Designing a minibinder against SdhE

The target is the FAD assembly factor SdhE from Hydrogenovibrio. Its site spans helices and loops, where hydrophobic side chains lie among several acidic ones. All structures and outcomes described here are computed predictions, and none comes from an experiment.

Target sequence: MYQLLTPTWQILTEELQRKALANACRRGNAETEVLLKPYVSQLKNEDERILFARLLEQEDQALFEWMMDEMQAPDEFRELIRNIRRHYLQVEGSF

Starting binder, 81 residues in three helices: NEEEEEEEEENEREARRLMRRVRKQIKRFLRASGREAERIFFFIEVLLFQARKVARRSGSKGLQRQARKLKKRAKKLERRL

Folding the sequences together gives this model.
Amino acid sequence: MYQLLTPTWQILTEELQRKALANACRRGNAETEVLLKPYVSQLKNEDERILFARLLEQEDQALFEWMMDEMQAPDEFRELIRNIRRHYLQVEGSF
Amino acid sequence: NEEEEEEEEENEREARRLMRRVRKQIKRFLRASGREAERIFFFIEVLLFQARKVARRSGSKGLQRQARKLKKRAKKLERRL
């Protein structure tokens, strides 16, 4: 279980928040990790970083299933998951 | 230097990890059909892109060759979609 949005989060600088998020992107499922890591640089403000942190606090198997099919994700995460997948295809995908 | 050697070793470990996952997803792909197969194939492509990237960074010609073989296999599998 990941705990990112603790009282410590509130005192972190933007740089430290991004580092905490990047570290939390390391997952047992490589599929999930590969998609998540490139997205940290796309988070424009703290609201987006908080939503991403909440996503990262979810269970590995749930993230795996949602990354495979965003329609299975809870409503609050669905657009974020869609954006993560789209970003990867635009930046890392070969076609 | 020592930093470069450590990075290359890390990339080798990651390339092997990623290719192991690719092979696992290929097995799932072969048992799936329709939309499920398409979704699994997305993961295969994501994993292979990263595996080829880290294999190149590792400097290992053997790992690079393995990644190319898996990419060719994935292209053949794509025809089933």
């Amino acid at each position: 279980m990941y705990q990112l949005l603790t009282p410590t989060w509130q005192i972190l600088t933007e740089e430290l928040q991004r580092k905490a998020l990047a570290n939390a992107c390391r997952r047992g499922n490589a599929e999930t990790e590969v998609l998540l890591k490139p997205y940290v640089s796309q988070l424009k403000n703290e609201d987006e970083r908080i939503l991403f942190a909440r996503l990262l606090e979810q269970e590995d198997q749930a993230l795996f299933e949602w990354m495979m099919d965003e329609m299975q994700a809870p409503d609050e995460f669905r657009e974020l998951i869609r954006n993560i997948r789209r970003h990867y295809l635009q930046v890392e995908g070969s076609f | 230097n020592e930093e470069e050697e450590e990075e290359e070793e890390e990339n080798e470990r990651e390339a092997r990890r990623l290719m192991r996952r690719v092979r696992k997803q290929i097995k799932r792909f072969l048992r799936a059909s329709g939309r499920e197969a398409e979704r699994i194939f997305f993961f295969i492509e994501v994993l292979l892109f990263q595996a080829r990237k880290v294999a190149r960074r590792s400097g290992s010609k053997g790992l690079q060759r393995q990644a190319r073989k898996l990419k060719k296999r994935a292209k053949k599998l794509e025809r089933r979609l």

Target residues are marked as such, and all others belong to the binder. At the start, binder helix 1 offers Arg17, Arg21 and Gln25 to the region around target Glu31 and Glu33. Helix 2 lays Phe42, Phe43, Val46 and Leu47 across the site, flanked by salt bridges from Arg39 to target Asp69 and from Lys53 to target Glu92. Each design is made from, and compared with, the best so far, called the working design.

1. Arg57, on helix 2, has no lasting contact with the target. What does Arg57→Lys do? Result: The change is predicted to be neutral and is not kept. Lysine also stays clear of the target and preserves the positive charge, which probably explains the tolerance.

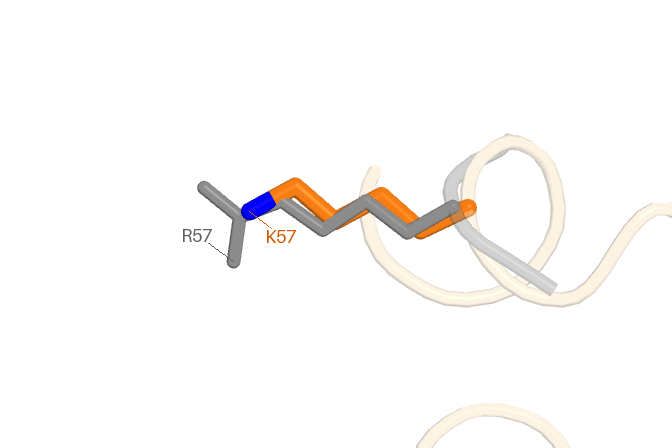
Arg57→Lys, with the old side chain gray and the new one orange; target residues, blue in close-ups, are too distant to appear. These views use one predicted model apiece and draw its polar contacts as dashes; only those that persist from model to model count as bonds in the text.

2. Arg17, on helix 1, hydrogen-bonds to the backbone of target Arg27, rests on target Ala30 and forms a salt bridge with target Glu33. Phe43 sits against target Glu31, Phe64, Met67 and Met68. How do Arg17→Tyr and Phe43→Arg fare together? Result: The design underperforms in silico. Tyr17 makes no stable contact, while Arg43 pairs with target Glu31 but leaves target Met67. The binder shifts, and Gln25 loses target Glu31. The new charge pairing apparently cannot repay these losses.

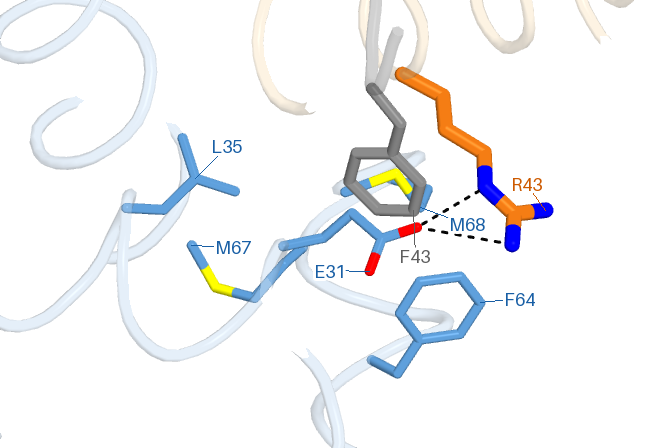
Phe43→Arg among target Glu31, Leu35, Phe64, Met67 and Met68.

3. Leu18, on helix 1, only grazes target Ala30 and Val34, while Phe43 occupies the patch around target Phe64. What follows from Leu18→Val with Phe43→Val? Result: A large predicted loss, with no reliable placement of the binder. Valine may be too short to fill the aromatic ring's space, though either change could be responsible.

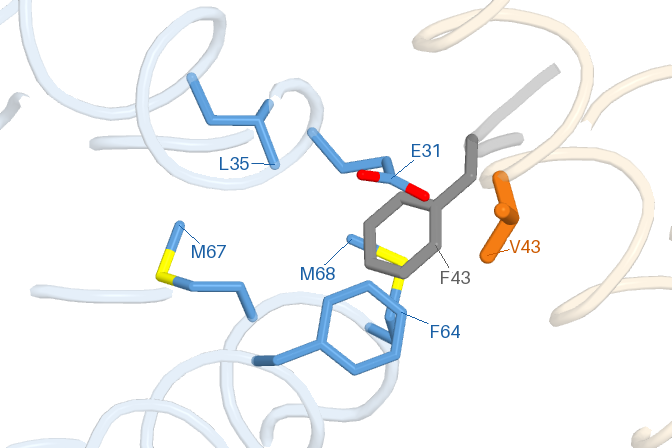
Phe43→Val among target Glu31, Leu35, Phe64, Met67 and Met68.

4. Ile40, on helix 2, just brushes target Met68. Does Ile40→Ala matter? Result: It is predicted to be strongly deleterious, and no dependable complex emerges. So light a contact does not explain this; isoleucine may support the binder's own fold.

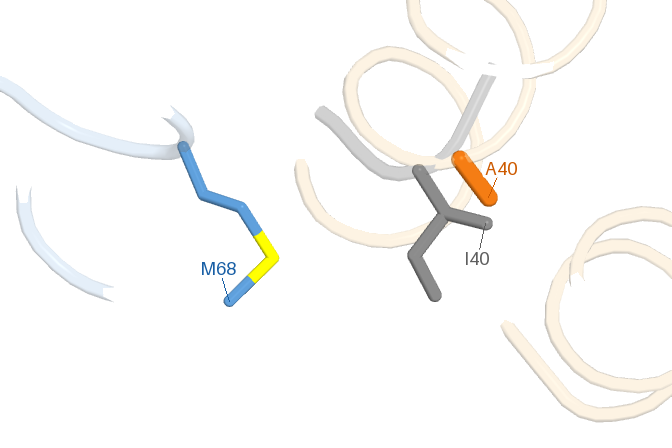
Ile40→Ala beside target Met68.

5. Arg17 pairs with target Glu33, and Phe43 touches target Glu31, Phe64, Met67 and Met68. What happens with Arg17→Asn and Phe43→Tyr? Result: The pair is predicted to weaken binding. Asn17 has no steady partner, and Tyr43 hydrogen-bonds to target Glu31 but gives up target Met67. The binder again shifts, separating Gln25 from target Glu31. Lost reach and charge at 17, added polarity at 43, or both may be the cause.

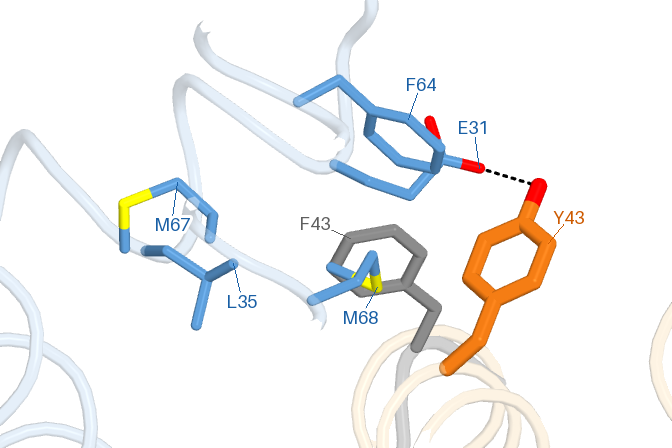
Phe43→Tyr among target Glu31, Leu35, Phe64, Met67 and Met68.

6. Neither Glu2 on helix 1 nor Ala67 on helix 3 engages the target. What is the effect of Glu2→Met with Ala67→Val? Result: This design outperforms the start in silico and becomes the working design. Neither new residue holds a target contact, so the interface offers no explanation; an effect within the binder is possible.

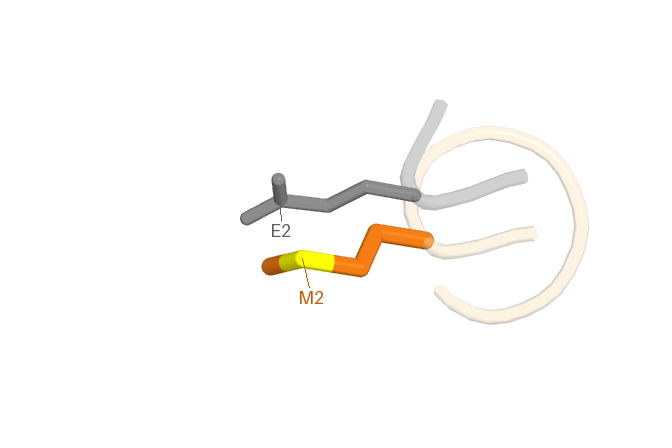
Glu2→Met, with no target residue near enough to draw.

7. Lys24, on helix 1, has no regular target partner, and Gln50, on helix 2, leans on target Val34. How do Lys24→Glu and Gln50→Arg perform? Result: A predicted loss. Arg50 keeps target Val34 and adds a salt bridge to target Glu92. However, target Phe95 trades its contacts with Phe42, Glu45 and Val46 for Phe49, which may cost more than the bridge provides.

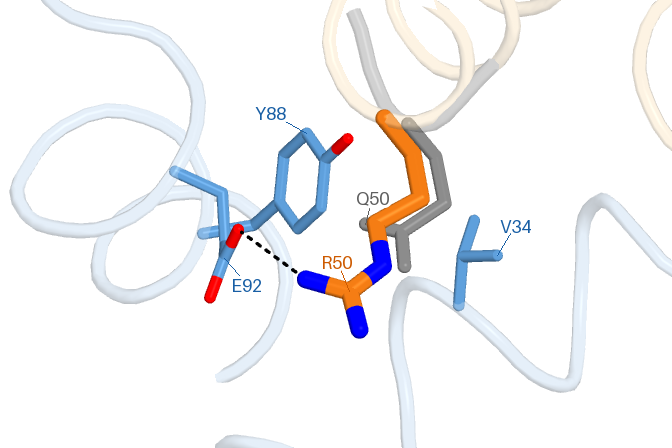
Gln50→Arg near target Val34, Tyr88 and Glu92.

8. Arg17 engages target Arg27, Ala30 and Glu33, and Gln50 touches target Val34. What comes of Arg17→Asp with Gln50→Arg? Result: The combination is predicted to be very harmful, leaving the binder's position uncertain. Aspartate would replace an attraction to target Glu33 with repulsion, a plausible contributor.

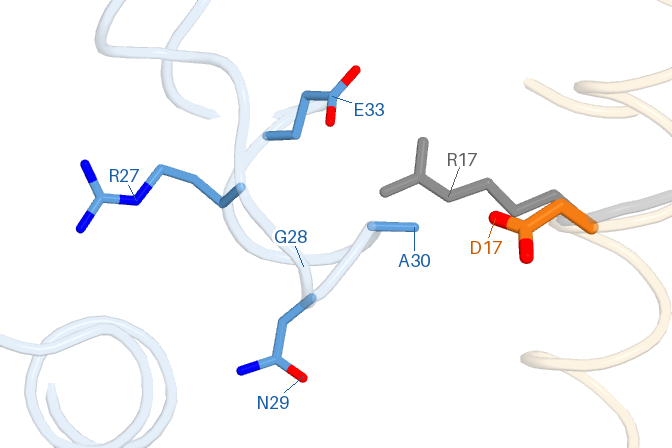
Arg17→Asp, overlaid on the earlier design's pose, near target Arg27, Ala30 and Glu33.

9. With Gln50 resting on target Val34, what does Gln50→Arg do alone? Result: It is predicted to weaken binding. Arg50 still touches target Val34 but forms no salt bridge, and Phe42 and Val46 lose target Phe95. Arginine could therefore account for design 7, while the steeper fall in design 8 suggests an added cost from Asp17.

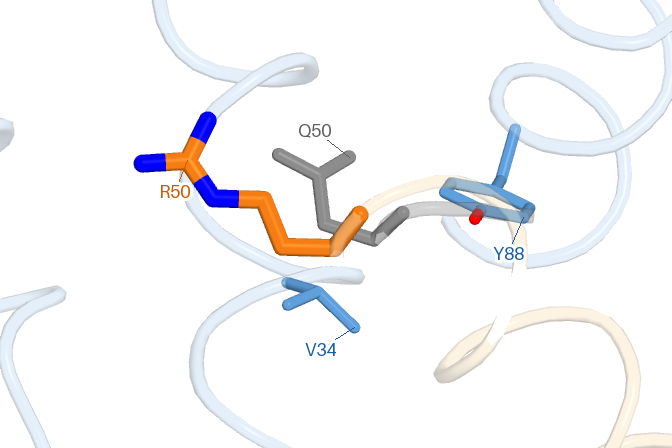
Gln50→Arg near target Val34 and Tyr88.

10. Glu14, on helix 1, lies near the like-charged target Glu33. Arg39 lies against target Met68 and pairs with target Asp69. What do Glu14→Lys and Arg39→Asn bring? Result: A large predicted loss, without a trustworthy bound arrangement. Lysine should relieve repulsion, which makes the removed arginine salt bridge a suspect, but the changes are not tested separately.

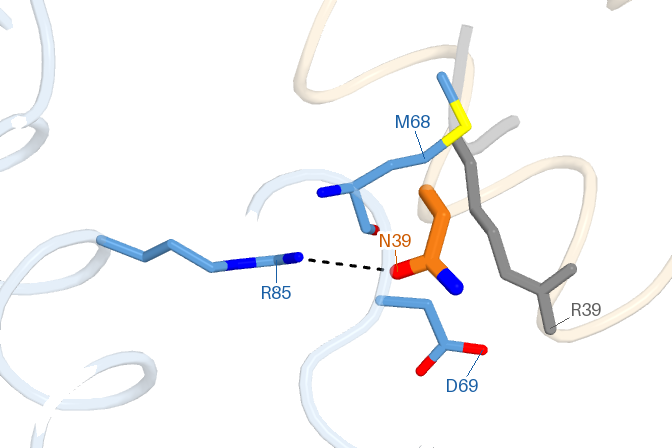
Arg39→Asn near target Met68, Asp69 and Arg85.

11. Glu3 on helix 1 and Lys69 on helix 3 make no persistent target contacts. How does Glu3→Thr with Lys69→Arg compare? Result: The pair is predicted to be harmless but brings no gain, so it is not carried forward. Both new residues remain off the interface, consistent with the outcome.

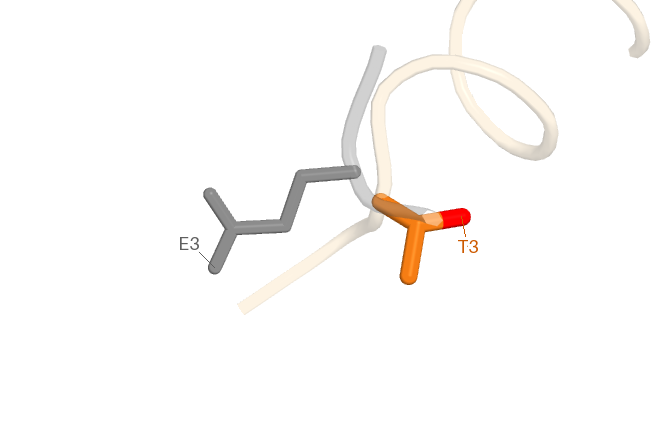
Glu3→Thr, with no target residue near enough to draw.

12. Val46 touches target Val34, Leu35, Tyr88 and Phe95, with a backbone hydrogen bond to that tyrosine. Gln50, a turn away, also meets target Val34. What do Val46→Phe and Gln50→Trp do? Result: The design underperforms in silico. Both rings reach target Glu31, and Trp50 adds target Ala30, but the binder shifts and Arg17 loses target Arg27 and Ala30. The extra bulk seems to displace helix 1.

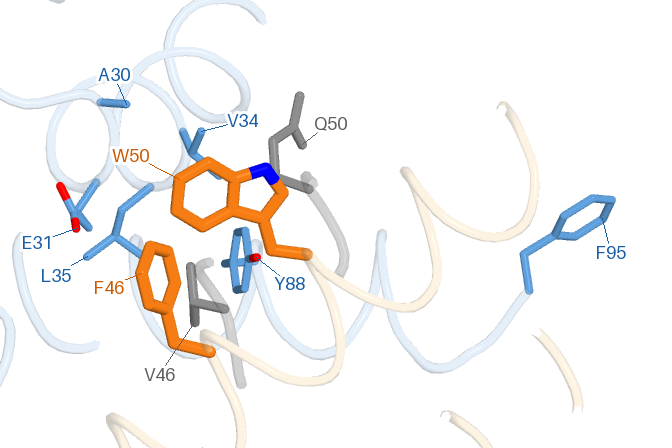
Val46→Phe and Gln50→Trp near target Ala30, Glu31, Val34, Leu35, Tyr88 and Phe95.

13. On helix 2, Glu36 has no stable target contact, and Glu45 lies against target Phe95. What follows from Glu36→Lys with Glu45→Ser? Result: The pair is predicted to be beneficial, and both changes join the working design. Ser45 keeps target Phe95, although Phe42 and Val46 lose it, so the contacts do not explain the gain. Removing negative charge may suit this acidic site, but neither change can be credited alone.

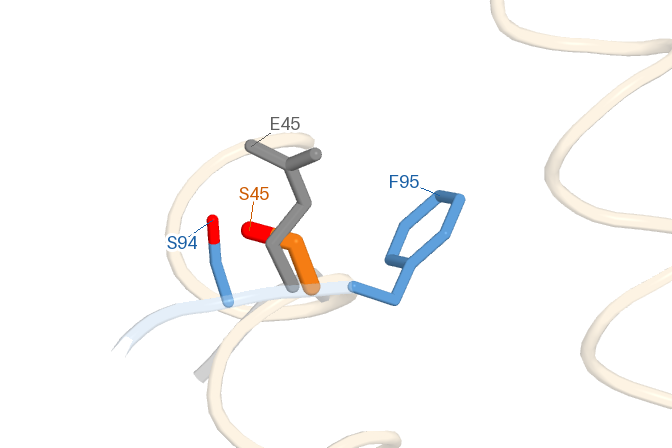
Glu45→Ser beside target Ser94 and Phe95.

14. Glu14 sits near target Glu33, and Phe43 now contacts target Glu31, Leu35, Phe64, Met67 and Met68. How do Glu14→Lys and Phe43→His fare? Result: They are predicted to weaken binding greatly. His43 hydrogen-bonds to target Glu31 but retains packing only with target Met68. Lys14 finds no partner, and Arg17 disengages as the binder moves. Lost hydrophobic packing is a likely cause, though Lys14, shared with design 10, may contribute.

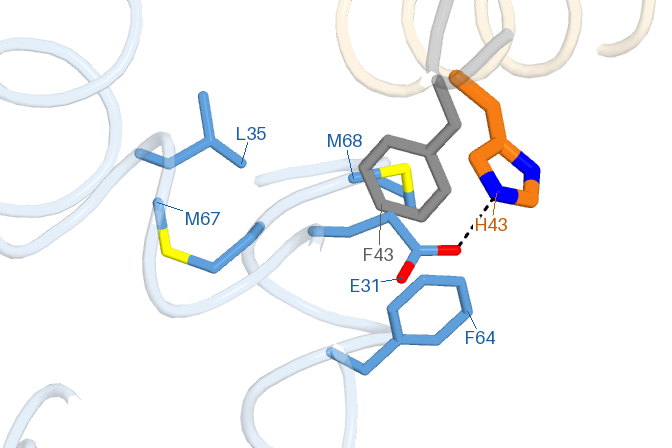
Phe43→His among target Glu31, Leu35, Phe64, Met67 and Met68.

15. Gln50 is a polar residue touching the hydrophobic target Val34. What does Gln50→Ile do? Result: The design underperforms by a wide margin in silico. Ile50 contacts target Ala30, Glu31 and Val34, while Arg17 loses target Arg27 and Ala30. As in design 12, new hydrophobic contacts here appear to draw the binder into a less favorable position.

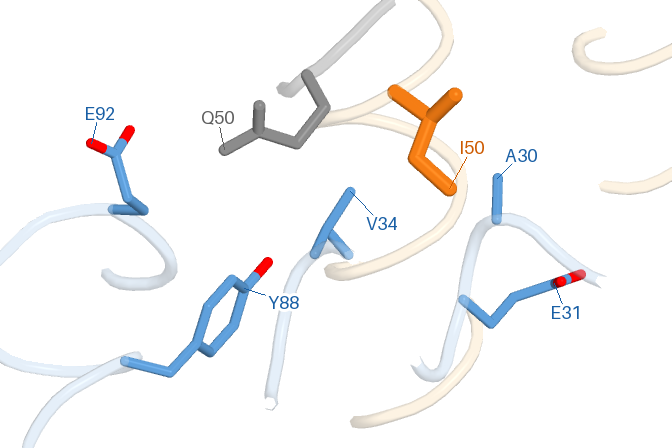
Gln50→Ile near target Ala30, Glu31, Val34, Tyr88 and Glu92.

16. The working design now carries Lys36 and Ser45, and Gln50 still meets target Val34. How does Gln50→Arg behave in this setting? Result: A large predicted loss, and the binder cannot be placed with any certainty. The penalty exceeds that in design 9, suggesting that its size depends on the surrounding sequence.

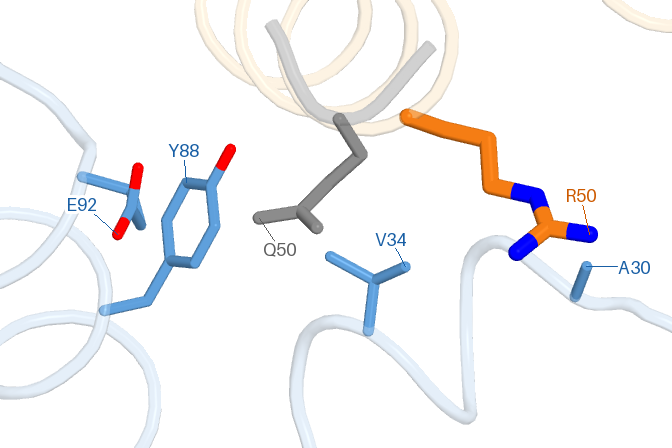
Gln50→Arg near target Ala30, Val34, Tyr88 and Glu92.

17. Leu48, on helix 2, touches Phe95, the target's last residue. What is the effect of Leu48→Ala? Result: The change is predicted to strengthen binding greatly and enters the working design. Ala48 still touches target Phe95, and Arg39 gains a hydrogen bond to the backbone of target Met68. The smaller, helix-favoring side chain probably leaves room for the target's ring to settle against the binder.

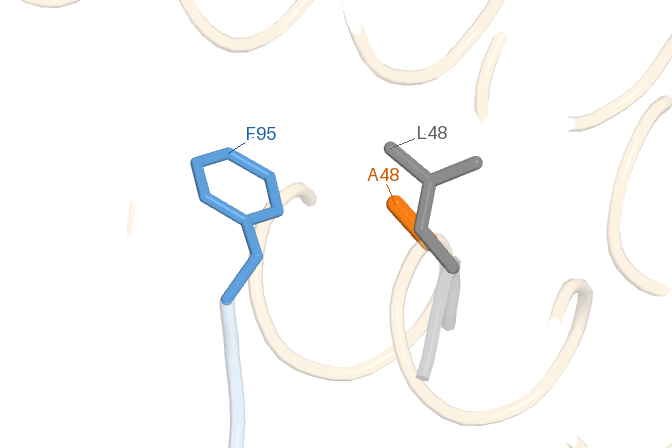
Leu48→Ala beside target Phe95.

18. Gln50 now hydrogen-bonds to target Tyr88 and Glu92 as well as touching target Val34. What does Gln50→Arg do here? Result: It is predicted to be strongly deleterious, with no well-defined complex. Glutamine's amide can both donate and accept hydrogen bonds, whereas arginine's longer side chain only donates and may not fit.

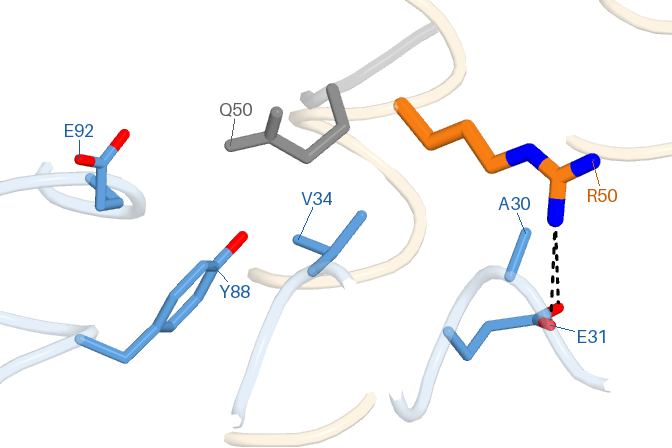
Gln50→Arg near target Ala30, Glu31, Val34, Tyr88 and Glu92.

19. Glu10, on helix 1, has no lasting target contact, while Gln50 engages target Val34, Tyr88 and Glu92. What happens when Glu10→Tyr accompanies Gln50→Arg? Result: A large predicted loss, with the binding mode unresolved. Arg50 alone has a similar effect, and Tyr10 shows no sign of compensating.

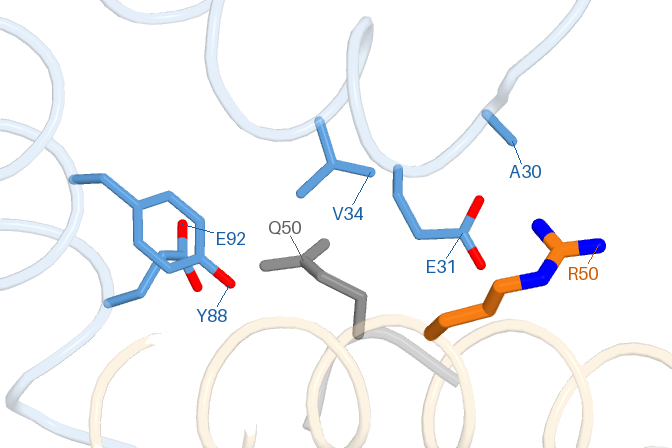
Gln50→Arg with target Ala30, Glu31, Val34, Tyr88 and Glu92.

The best overall is design 17, which carries Glu2→Met, Glu36→Lys, Glu45→Ser, Leu48→Ala and Ala67→Val. It far outperforms the start in silico, and its interface is predicted with confidence.

Final sequence: NMEEEEEEEENEREARRLMRRVRKQIKRFLRASGRKAERIFFFISVLAFQARKVARRSGSKGLQRQVRKLKKRAKKLERRL

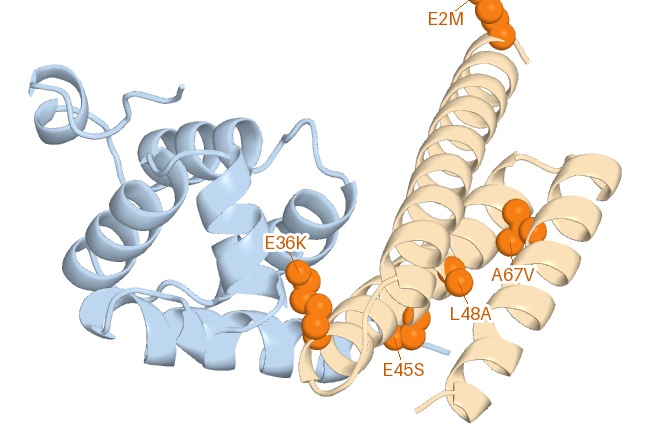
The whole final complex, with the target pale blue, the binder pale orange and side chains that differ from the start as orange spheres.

The predictions favor a hydrophobic center on helix 2: Phe43 against target Phe64, Met67 and Met68, supported by Phe42, Val46 and Leu47. Around it they favor long, positive side chains facing acidic ones. Arg17 meets target Glu33, Arg21 meets target Glu31, Arg35 and Arg39 meet target Asp69 and Glu70, and Lys53 meets target Glu92. At position 50 they prefer glutamine, whose neutral amide links target Tyr88 and Glu92.

They also favor room for target Phe95, which in the final model lies against the small Ala48 and Ser45, along with Phe41, Ile44 and the helix 3 residues Lys71, Ala74 and Lys75. Alanine at 48 is the only predicted gain traced to a single change.

The clearest things to avoid are arginine or isoleucine at 50 and alanine at 40. Replacing Arg17, Arg39 or Phe43, enlarging Val46, or placing lysine at 14 also looks unfavorable, though that evidence comes only from paired changes. Overall, the predictions favor keeping helices 1 and 2 seated together over adding contacts that shift the binder.